Engineer: The target is TrmB, a transcriptional regulator from Nitrosopumilus, or possibly one domain of it.

Its sequence is: MTSVGVQETIGSEYDSISNSIKLILKKFGTTENEFKVYRHLIKNGPQHANKVGKELKIYRTETYRLLKSLQQKGMVNIIFDKPSKFAAIDYAKALDHLINTQISRLNELRLVRDSLLK

The starting design, a 63-residue minibinder, is: HRYTRREIEEPIQFPYDEVKYEDEDLATRLKAAYSEEVAKLPDGPTAEQLDRAYDRALRRARQ

Folding the sequences together gives this model.
């Protein structure tokens, strides 16, 4: 039966879509390791930071730094539990957060320009 | 990536959070020991150096 084969074909297209999203996110400031963590959480669902680090073979301090950076970028949420879990935000919402951040930066830059021109 | 002093001074939350829910006294000792171990590192430490400092601090905190 071909349903598994269709899913594997869709998985190949999913990989292609993931690469396109990767390029967009990297263009707007997401690092390679940040994307690795984000994609990992998309695939695996919410996880504790130590599990993320162990599975991706990233040092614990760096894993925490990456998760905080992703959270500040609106790509990851914290689920308050004991201990907390980190969950990826859906691609569409993550892009909205990125866009809003860029709009805010451009507005700040405009104010700085106006101040300097005076 | 080399860590700035500002990044280092922000507490590492996820290991403390896990230990804190199991043993709050241990978490307090770990936090203090980690600060001491990080202070021994040169400026701009790597993630590996910080990870090893955390391991040293954890061993100290556990005795």

What site does it cover?

Analyst: It covers target loop residue Y59, the helical stretch bearing R60, T61, E62, Y64, R65 and K68, and nearby N50, K82 and P83. The binder meets these with its opening loop and helices 1 and 3. Every structure here, and every gain, loss or tie, is a computational estimate rather than a measurement.

Engineer: Binder Y54, in helix 3, rests against target R60. Does the Y54S variant retain, exceed or fall short of the binding of the incumbent, meaning the best design so far?

Analyst: It is predicted to fall far short, so the starting design stays. No reliable bound arrangement emerges, leaving no new contacts to read. Serine is presumably too small to support the long arginine side chain as the ring does.

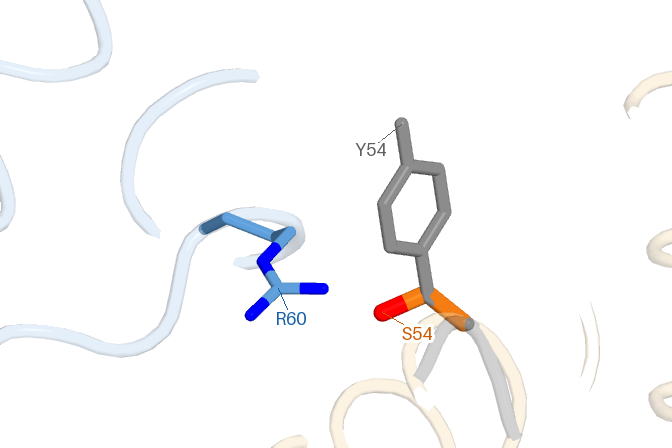
Y54S laid onto the earlier design's pose beside target R60, with the old side chain gray, the new one orange and target residues blue. Here and below, any dashes link polar atoms that lie close in one sampled model; the text follows the consensus of the predictions, so the two can differ.

Engineer: Binder Q13, in helix 1, only grazes target Y64. Would Q13M compromise the binder's hold?

Analyst: Unlikely; the predicted hold stays about the same, and the mutation is not kept. Methionine finds no lasting contact, which suggests that this position contributes little to the interface.

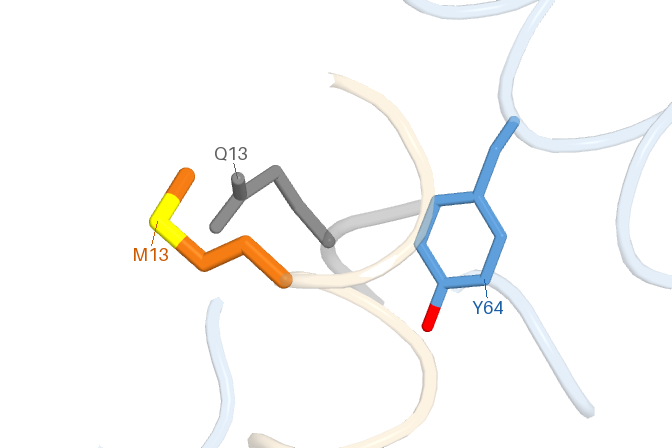
Q13M, shown with target Y64.

Engineer: Binder P11, also in helix 1, brushes target Y64. Is P11Q an improvement or a regression?

Analyst: A predicted improvement, and it becomes the incumbent. Q11 lies against target T61 and hydrogen bonds to its backbone. Binder A47 now meets that threonine too, and binder D51 hydrogen bonds to its backbone and side chain, although binder D51 and D55 lose their salt bridges to target R60. Glutamine's neutral amide offers reach and hydrogen bonding that proline lacks, and may help both helices settle around target T61.

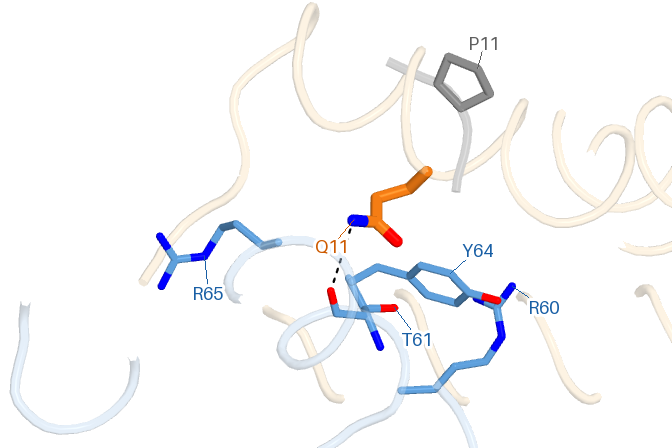
P11Q among target R60, T61, Y64 and R65.

Engineer: Binder F14, in helix 1, sits against target Y64. What would you expect F14Y to do to binding?

Analyst: Strengthen it, by the prediction, so it is carried forward with Q11. Y14 keeps the same partner. Binder E18 gains a salt bridge to target R60 and binder Y21 gains packing against target P83, while binder Y3 loses a hydrogen bond to the backbone of target E62. The added hydroxyl shows no bond of its own, so the benefit may come from a small shift in how helix 1 sits.

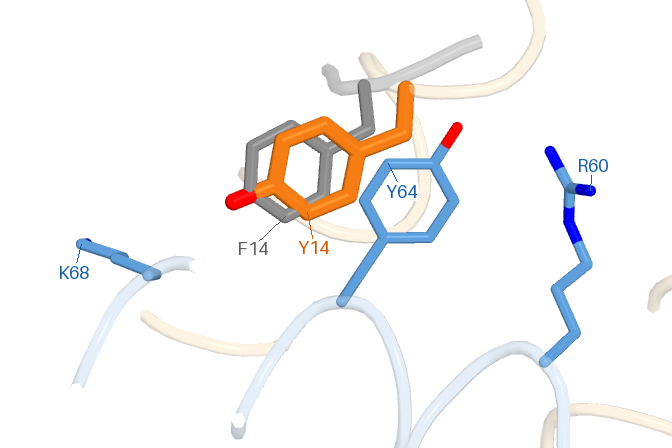
F14Y with target R60, Y64 and K68.

Engineer: Binder D17, in helix 1, has only marginal contact with target P83. Does D17E lose or gain affinity?

Analyst: Neither, as computed, and D17 stays. Glutamate keeps the charge, and despite its extra length it still only skims that proline.

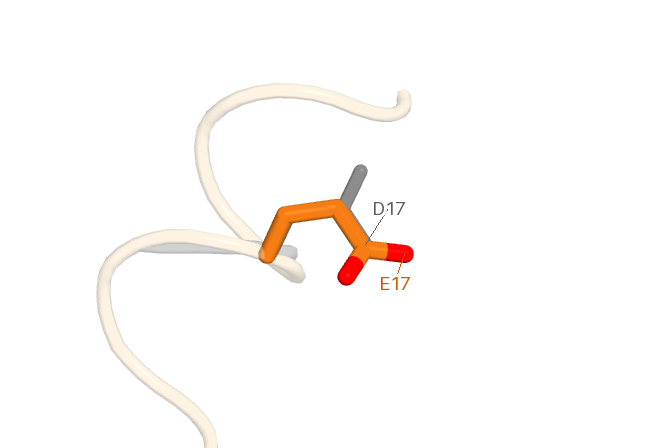
D17E, with no target residue near enough to be drawn.

Engineer: Binder H1, in the opening loop, leans on target R65. After H1M, does binding go down?

Analyst: Yes, predicted binding drops sharply, and H1 stays. Methionine still meets target R65, but binder Q11 loses its backbone bond to target T61, and binder E10 its packing against target K68. Target R60 trades its salt bridge with binder E18 for one with binder D55. Histidine's polar ring may help position the binder, though the local contacts don't explain so large a loss.

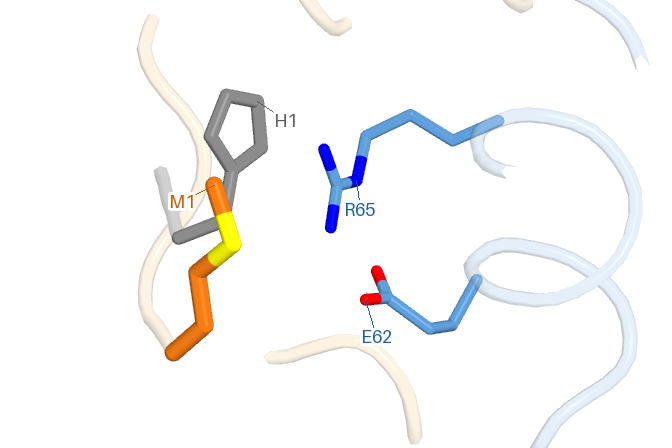
H1M beside target E62 and R65.

Engineer: Binder Q11 lies against target T61 and bonds to its backbone. Does Q11E match, exceed or fall short of the incumbent?

Analyst: It falls far short in the prediction and is dropped. E11 still touches target T61, but loses the backbone bond and forms a salt bridge with target R60. That arginine gains a hydrogen bond from binder Y34 and loses its bridge to binder E18. Glutamate cannot donate a hydrogen bond as the amide can, and its charge probably competes for an arginine that already has a partner.

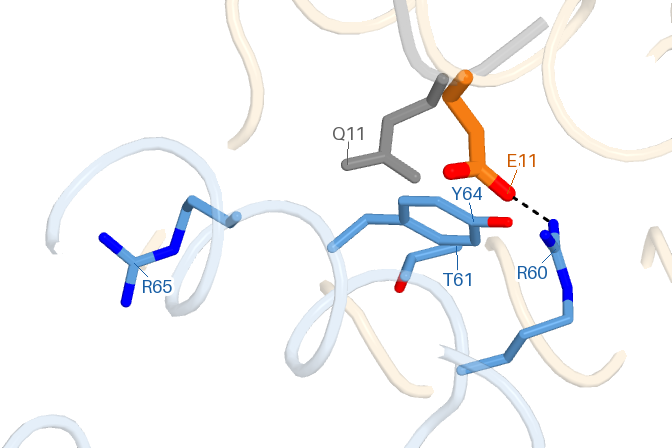
Q11E with target R60, T61, Y64 and R65.

Engineer: Binder L50, in helix 3, presses against target T61. Would L50H loosen the hold?

Analyst: Yes, the modelled hold weakens, so L50 stays. Histidine still meets the threonine, but the surrounding contacts shuffle: among other changes, binder Y3 loses its packing there and its hydrogen bond to target R65. A flat, polar ring may fit beside threonine's methyl group less well than an aliphatic side chain.

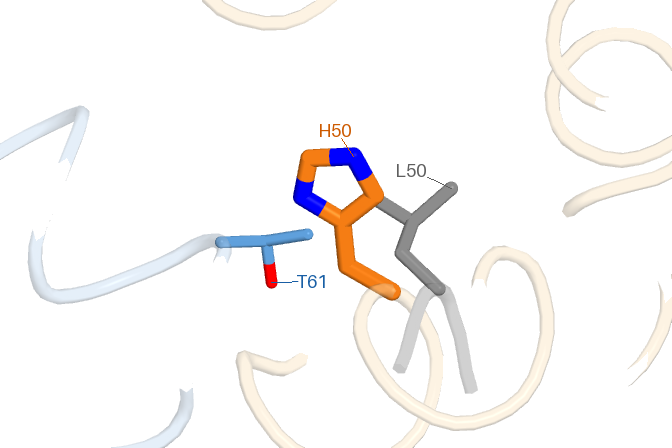
L50H next to target T61.

Engineer: Binder E7, in helix 1, just reaches target R65. For binding, is E7D a step forward or back?

Analyst: A large predicted step back, and it is not kept. D7 has no stable target contact. Binder Q11 leaves target T61 for R65, and the bridge from binder E18 to target R60 disappears, despite some new packing elsewhere. Aspartate is shorter and less suited to helices than glutamate, so it may unsettle helix 1 even with the charge preserved.

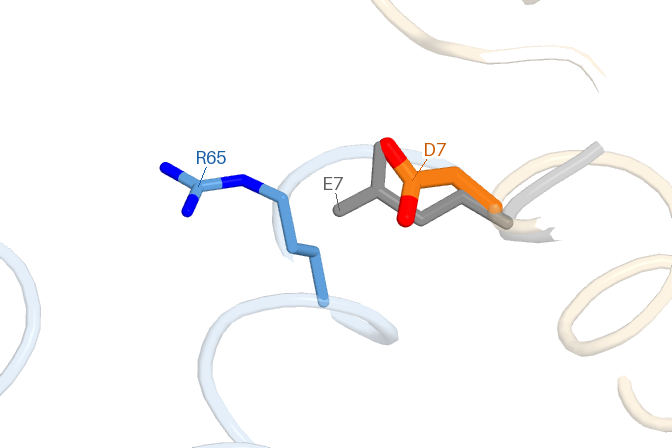
E7D, shown with target R65.

Engineer: Binder D51, in helix 3, nestles against target Y59 and R60, and hydrogen bonds to the backbones of target R60 and T61 and to the threonine's side chain. What should D51I do to binding strength, if anything?

Analyst: It is expected to weaken it greatly, so D51 stays. The variant has no trustworthy placement on the target. Isoleucine's side chain cannot accept hydrogen bonds, and losing that cluster is the likely cause.

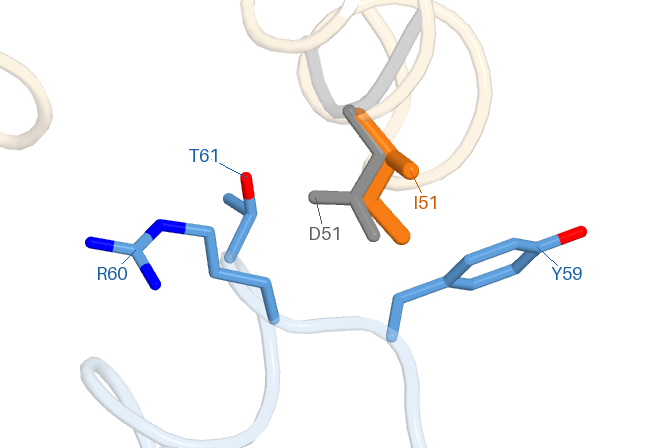
D51I laid onto the earlier design's pose, with target Y59, R60 and T61.

Engineer: Binder P15, in helix 1, makes glancing contact with target R60. Does P15A gain or lose affinity against the incumbent?

Analyst: It gains predicted affinity, and A15 joins Q11 and Y14 in the incumbent. Alanine touches the arginine just as lightly, so the contacts don't explain the gain. Plausibly the helix benefits, since alanine restores a backbone hydrogen bond donor that proline lacks.

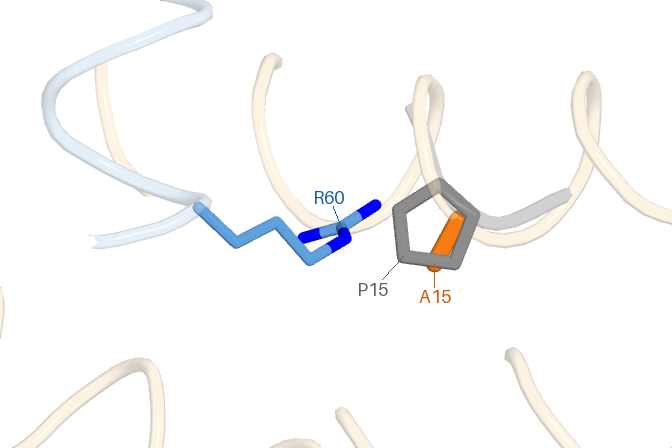
P15A beside target R60.

Engineer: Binder D17 still only skims target P83. Does binding fall with D17P?

Analyst: Yes, computed binding falls steeply, and the incumbent stands. Proline adds packing against target N50 and P83, but binder E18 loses its bridge to target R60 and its hydrogen bond to target Y64, and binder E10 loses packing against target K68. Unlike glutamate at this position, proline probably distorts the helix and misplaces its neighbor.

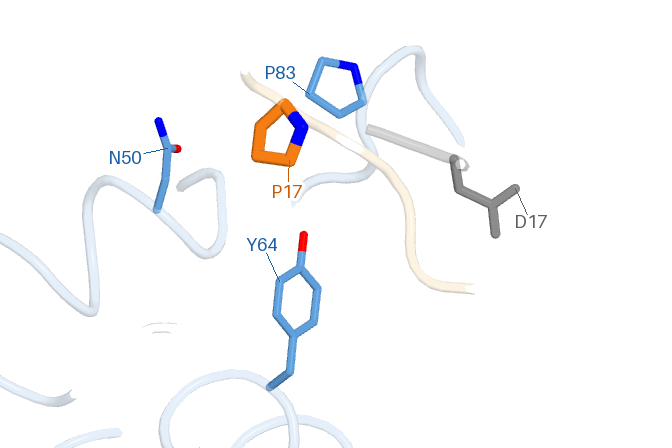
D17P with the old binder laid onto the new pose, alongside target N50, Y64 and P83.

Engineer: Back at binder L50, which contacts target T61, does L50V retain the incumbent's binding, exceed it or fall short?

Analyst: It is predicted to retain it, and L50 remains. Valine makes the same contact. Taken with the histidine variant, this suggests that aliphatic character matters more here than exact length.

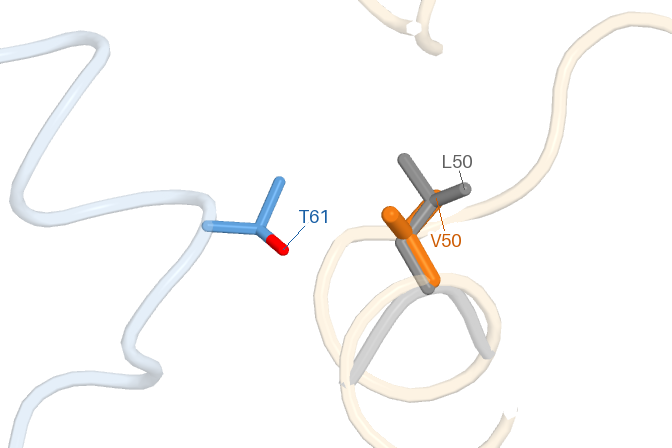
L50V next to target T61.

Engineer: Binder E18, in helix 1, forms a salt bridge with target R60, and both touches and hydrogen bonds to target Y64. Would E18K compromise the hold?

Analyst: Yes, severely in the prediction, so it is discarded. Lysine instead bonds to target N50 and rests on target P83, while binder E10 loses both its packing and its salt bridge with target K68. The reversed charge is probably repelled by target R60, shifting helix 1.

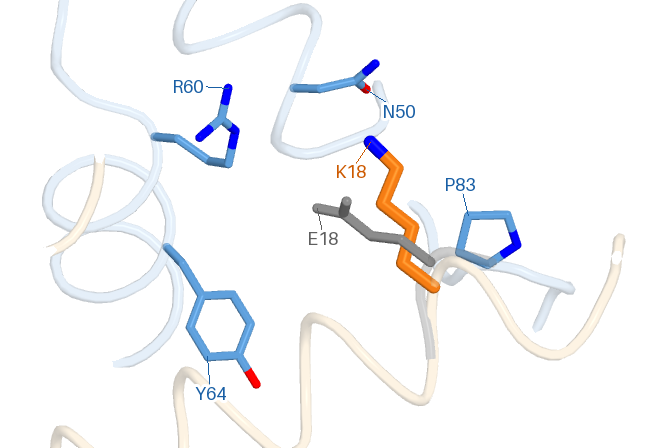
E18K among target N50, R60, Y64 and P83.

Engineer: Binder Y54 lies along target R60. Is Y54D an improvement or a regression over the incumbent?

Analyst: A predicted regression, and Y54 stays. Binder D54 and D55 both form salt bridges with target R60, but binder E18 loses its links to that arginine and its hydrogen bond to target Y64. As with serine, the ring's packing seems to be missed, and added charge apparently cannot fully replace it.

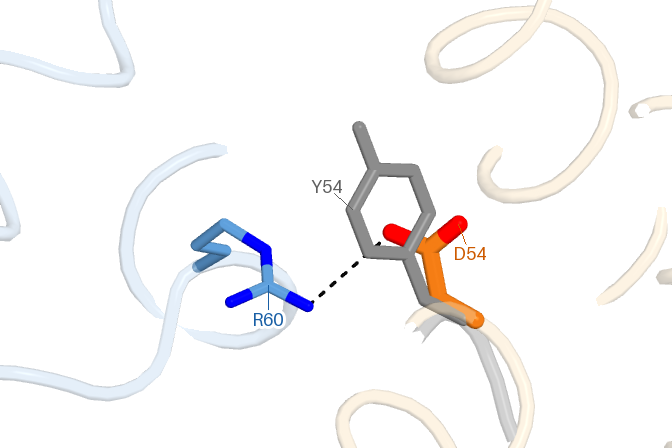
Y54D, shown with target R60.

Engineer: Binder E18 engages target R60 and Y64. What effect would you expect from E18D?

Analyst: Probably none; modelled binding is about level, and E18 remains. Aspartate keeps the salt bridge and the hydrogen bond, losing only the packing against target Y64. The polar contacts thus appear to be what counts here.

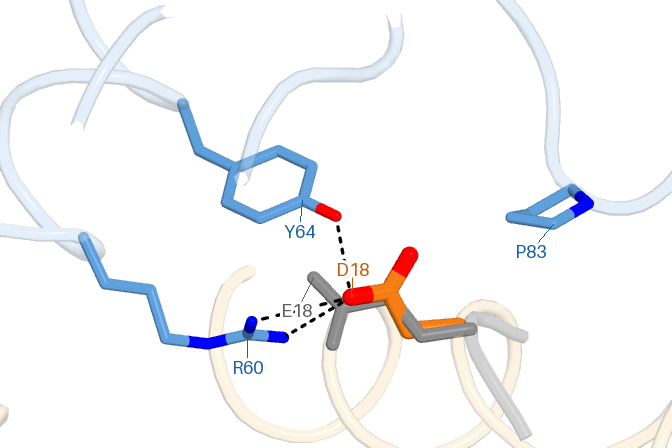
E18D with target R60, Y64 and P83.

Engineer: Binder E48, in helix 3, sits against target Y59 and hydrogen bonds to it. Does E48R lose or gain affinity?

Analyst: Neither gain nor loss is predicted, so E48 stays. Arginine keeps the packing without the hydrogen bond. The side chain's hydrocarbon stem may matter more than the charge at its tip.

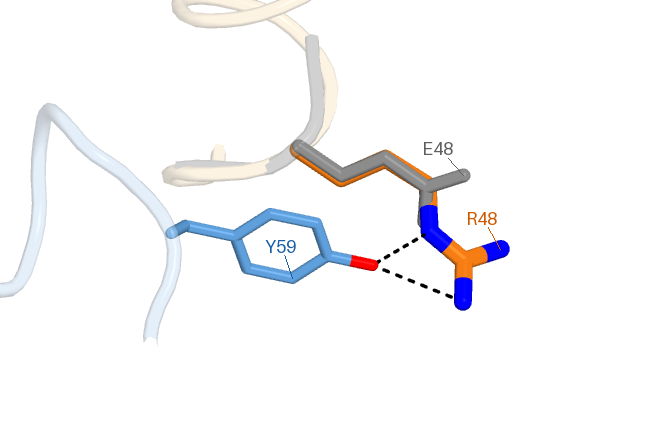
E48R beside target Y59.

Engineer: Q11E comes up again, now with A15 in the binder. Q11 still touches target T61 and bonds to its backbone. Does binding go down after this mutation?

Analyst: Yes, predicted binding again goes far down, and Q11 stays. E11 keeps the packing but swaps the backbone bond for a bridge to target R60. Binder Y14 gains packing against target A49 and R60, while binder E18 loses its contacts with target Y64. The repeat supports the inference that this position needs the neutral amide.

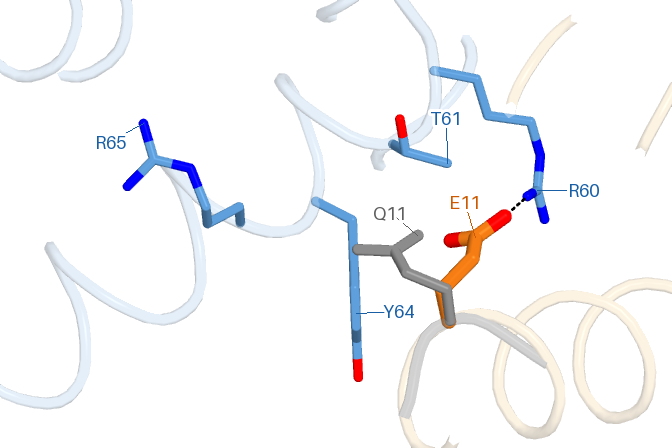
Q11E among target R60, T61, Y64 and R65.

Engineer: Which design is best overall?

Analyst: The one carrying P11Q, F14Y and P15A. It is predicted to bind far better than the start, with a confidently modelled interface.

Its sequence is: HRYTRREIEEQIQYAYDEVKYEDEDLATRLKAAYSEEVAKLPDGPTAEQLDRAYDRALRRARQ

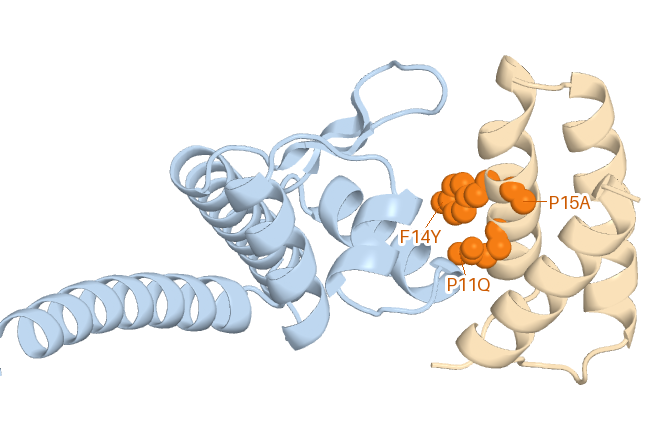
The whole final complex, with the target pale blue, the binder pale orange and the side chains that differ from the start as orange spheres.

Engineer: What does this target want from a binder?

Analyst: The predictions favor surrounding target R60 and T61 from both helices. For the threonine, that means a neutral amide at binder position 11 and an aspartate at 51, both bonding to the target's backbone, plus leucine or valine at 50. For the arginine, it means a tyrosine ring at binder 54 and either acid at 18, which also bonds to target Y64.

Around that core, they favor tyrosine over phenylalanine at binder 14, alanine over proline at 15, and keeping binder H1 and E7, though the reasons are less clear. Binder Y3, E10, Y21 and A47 also line the interface, but no variant tests them. Binder positions 13 and 48 tolerate the substitutions tried, as 17 tolerates glutamate.

The predictions disfavor proline at binder 11, 15 or 17, lysine at 18, histidine at 50, a hydrophobic replacement at 51 and small side chains at 54. They also disfavor extra acids at binder 11 or 54: each gains a salt bridge to target R60, yet existing contacts are lost and predicted binding falls.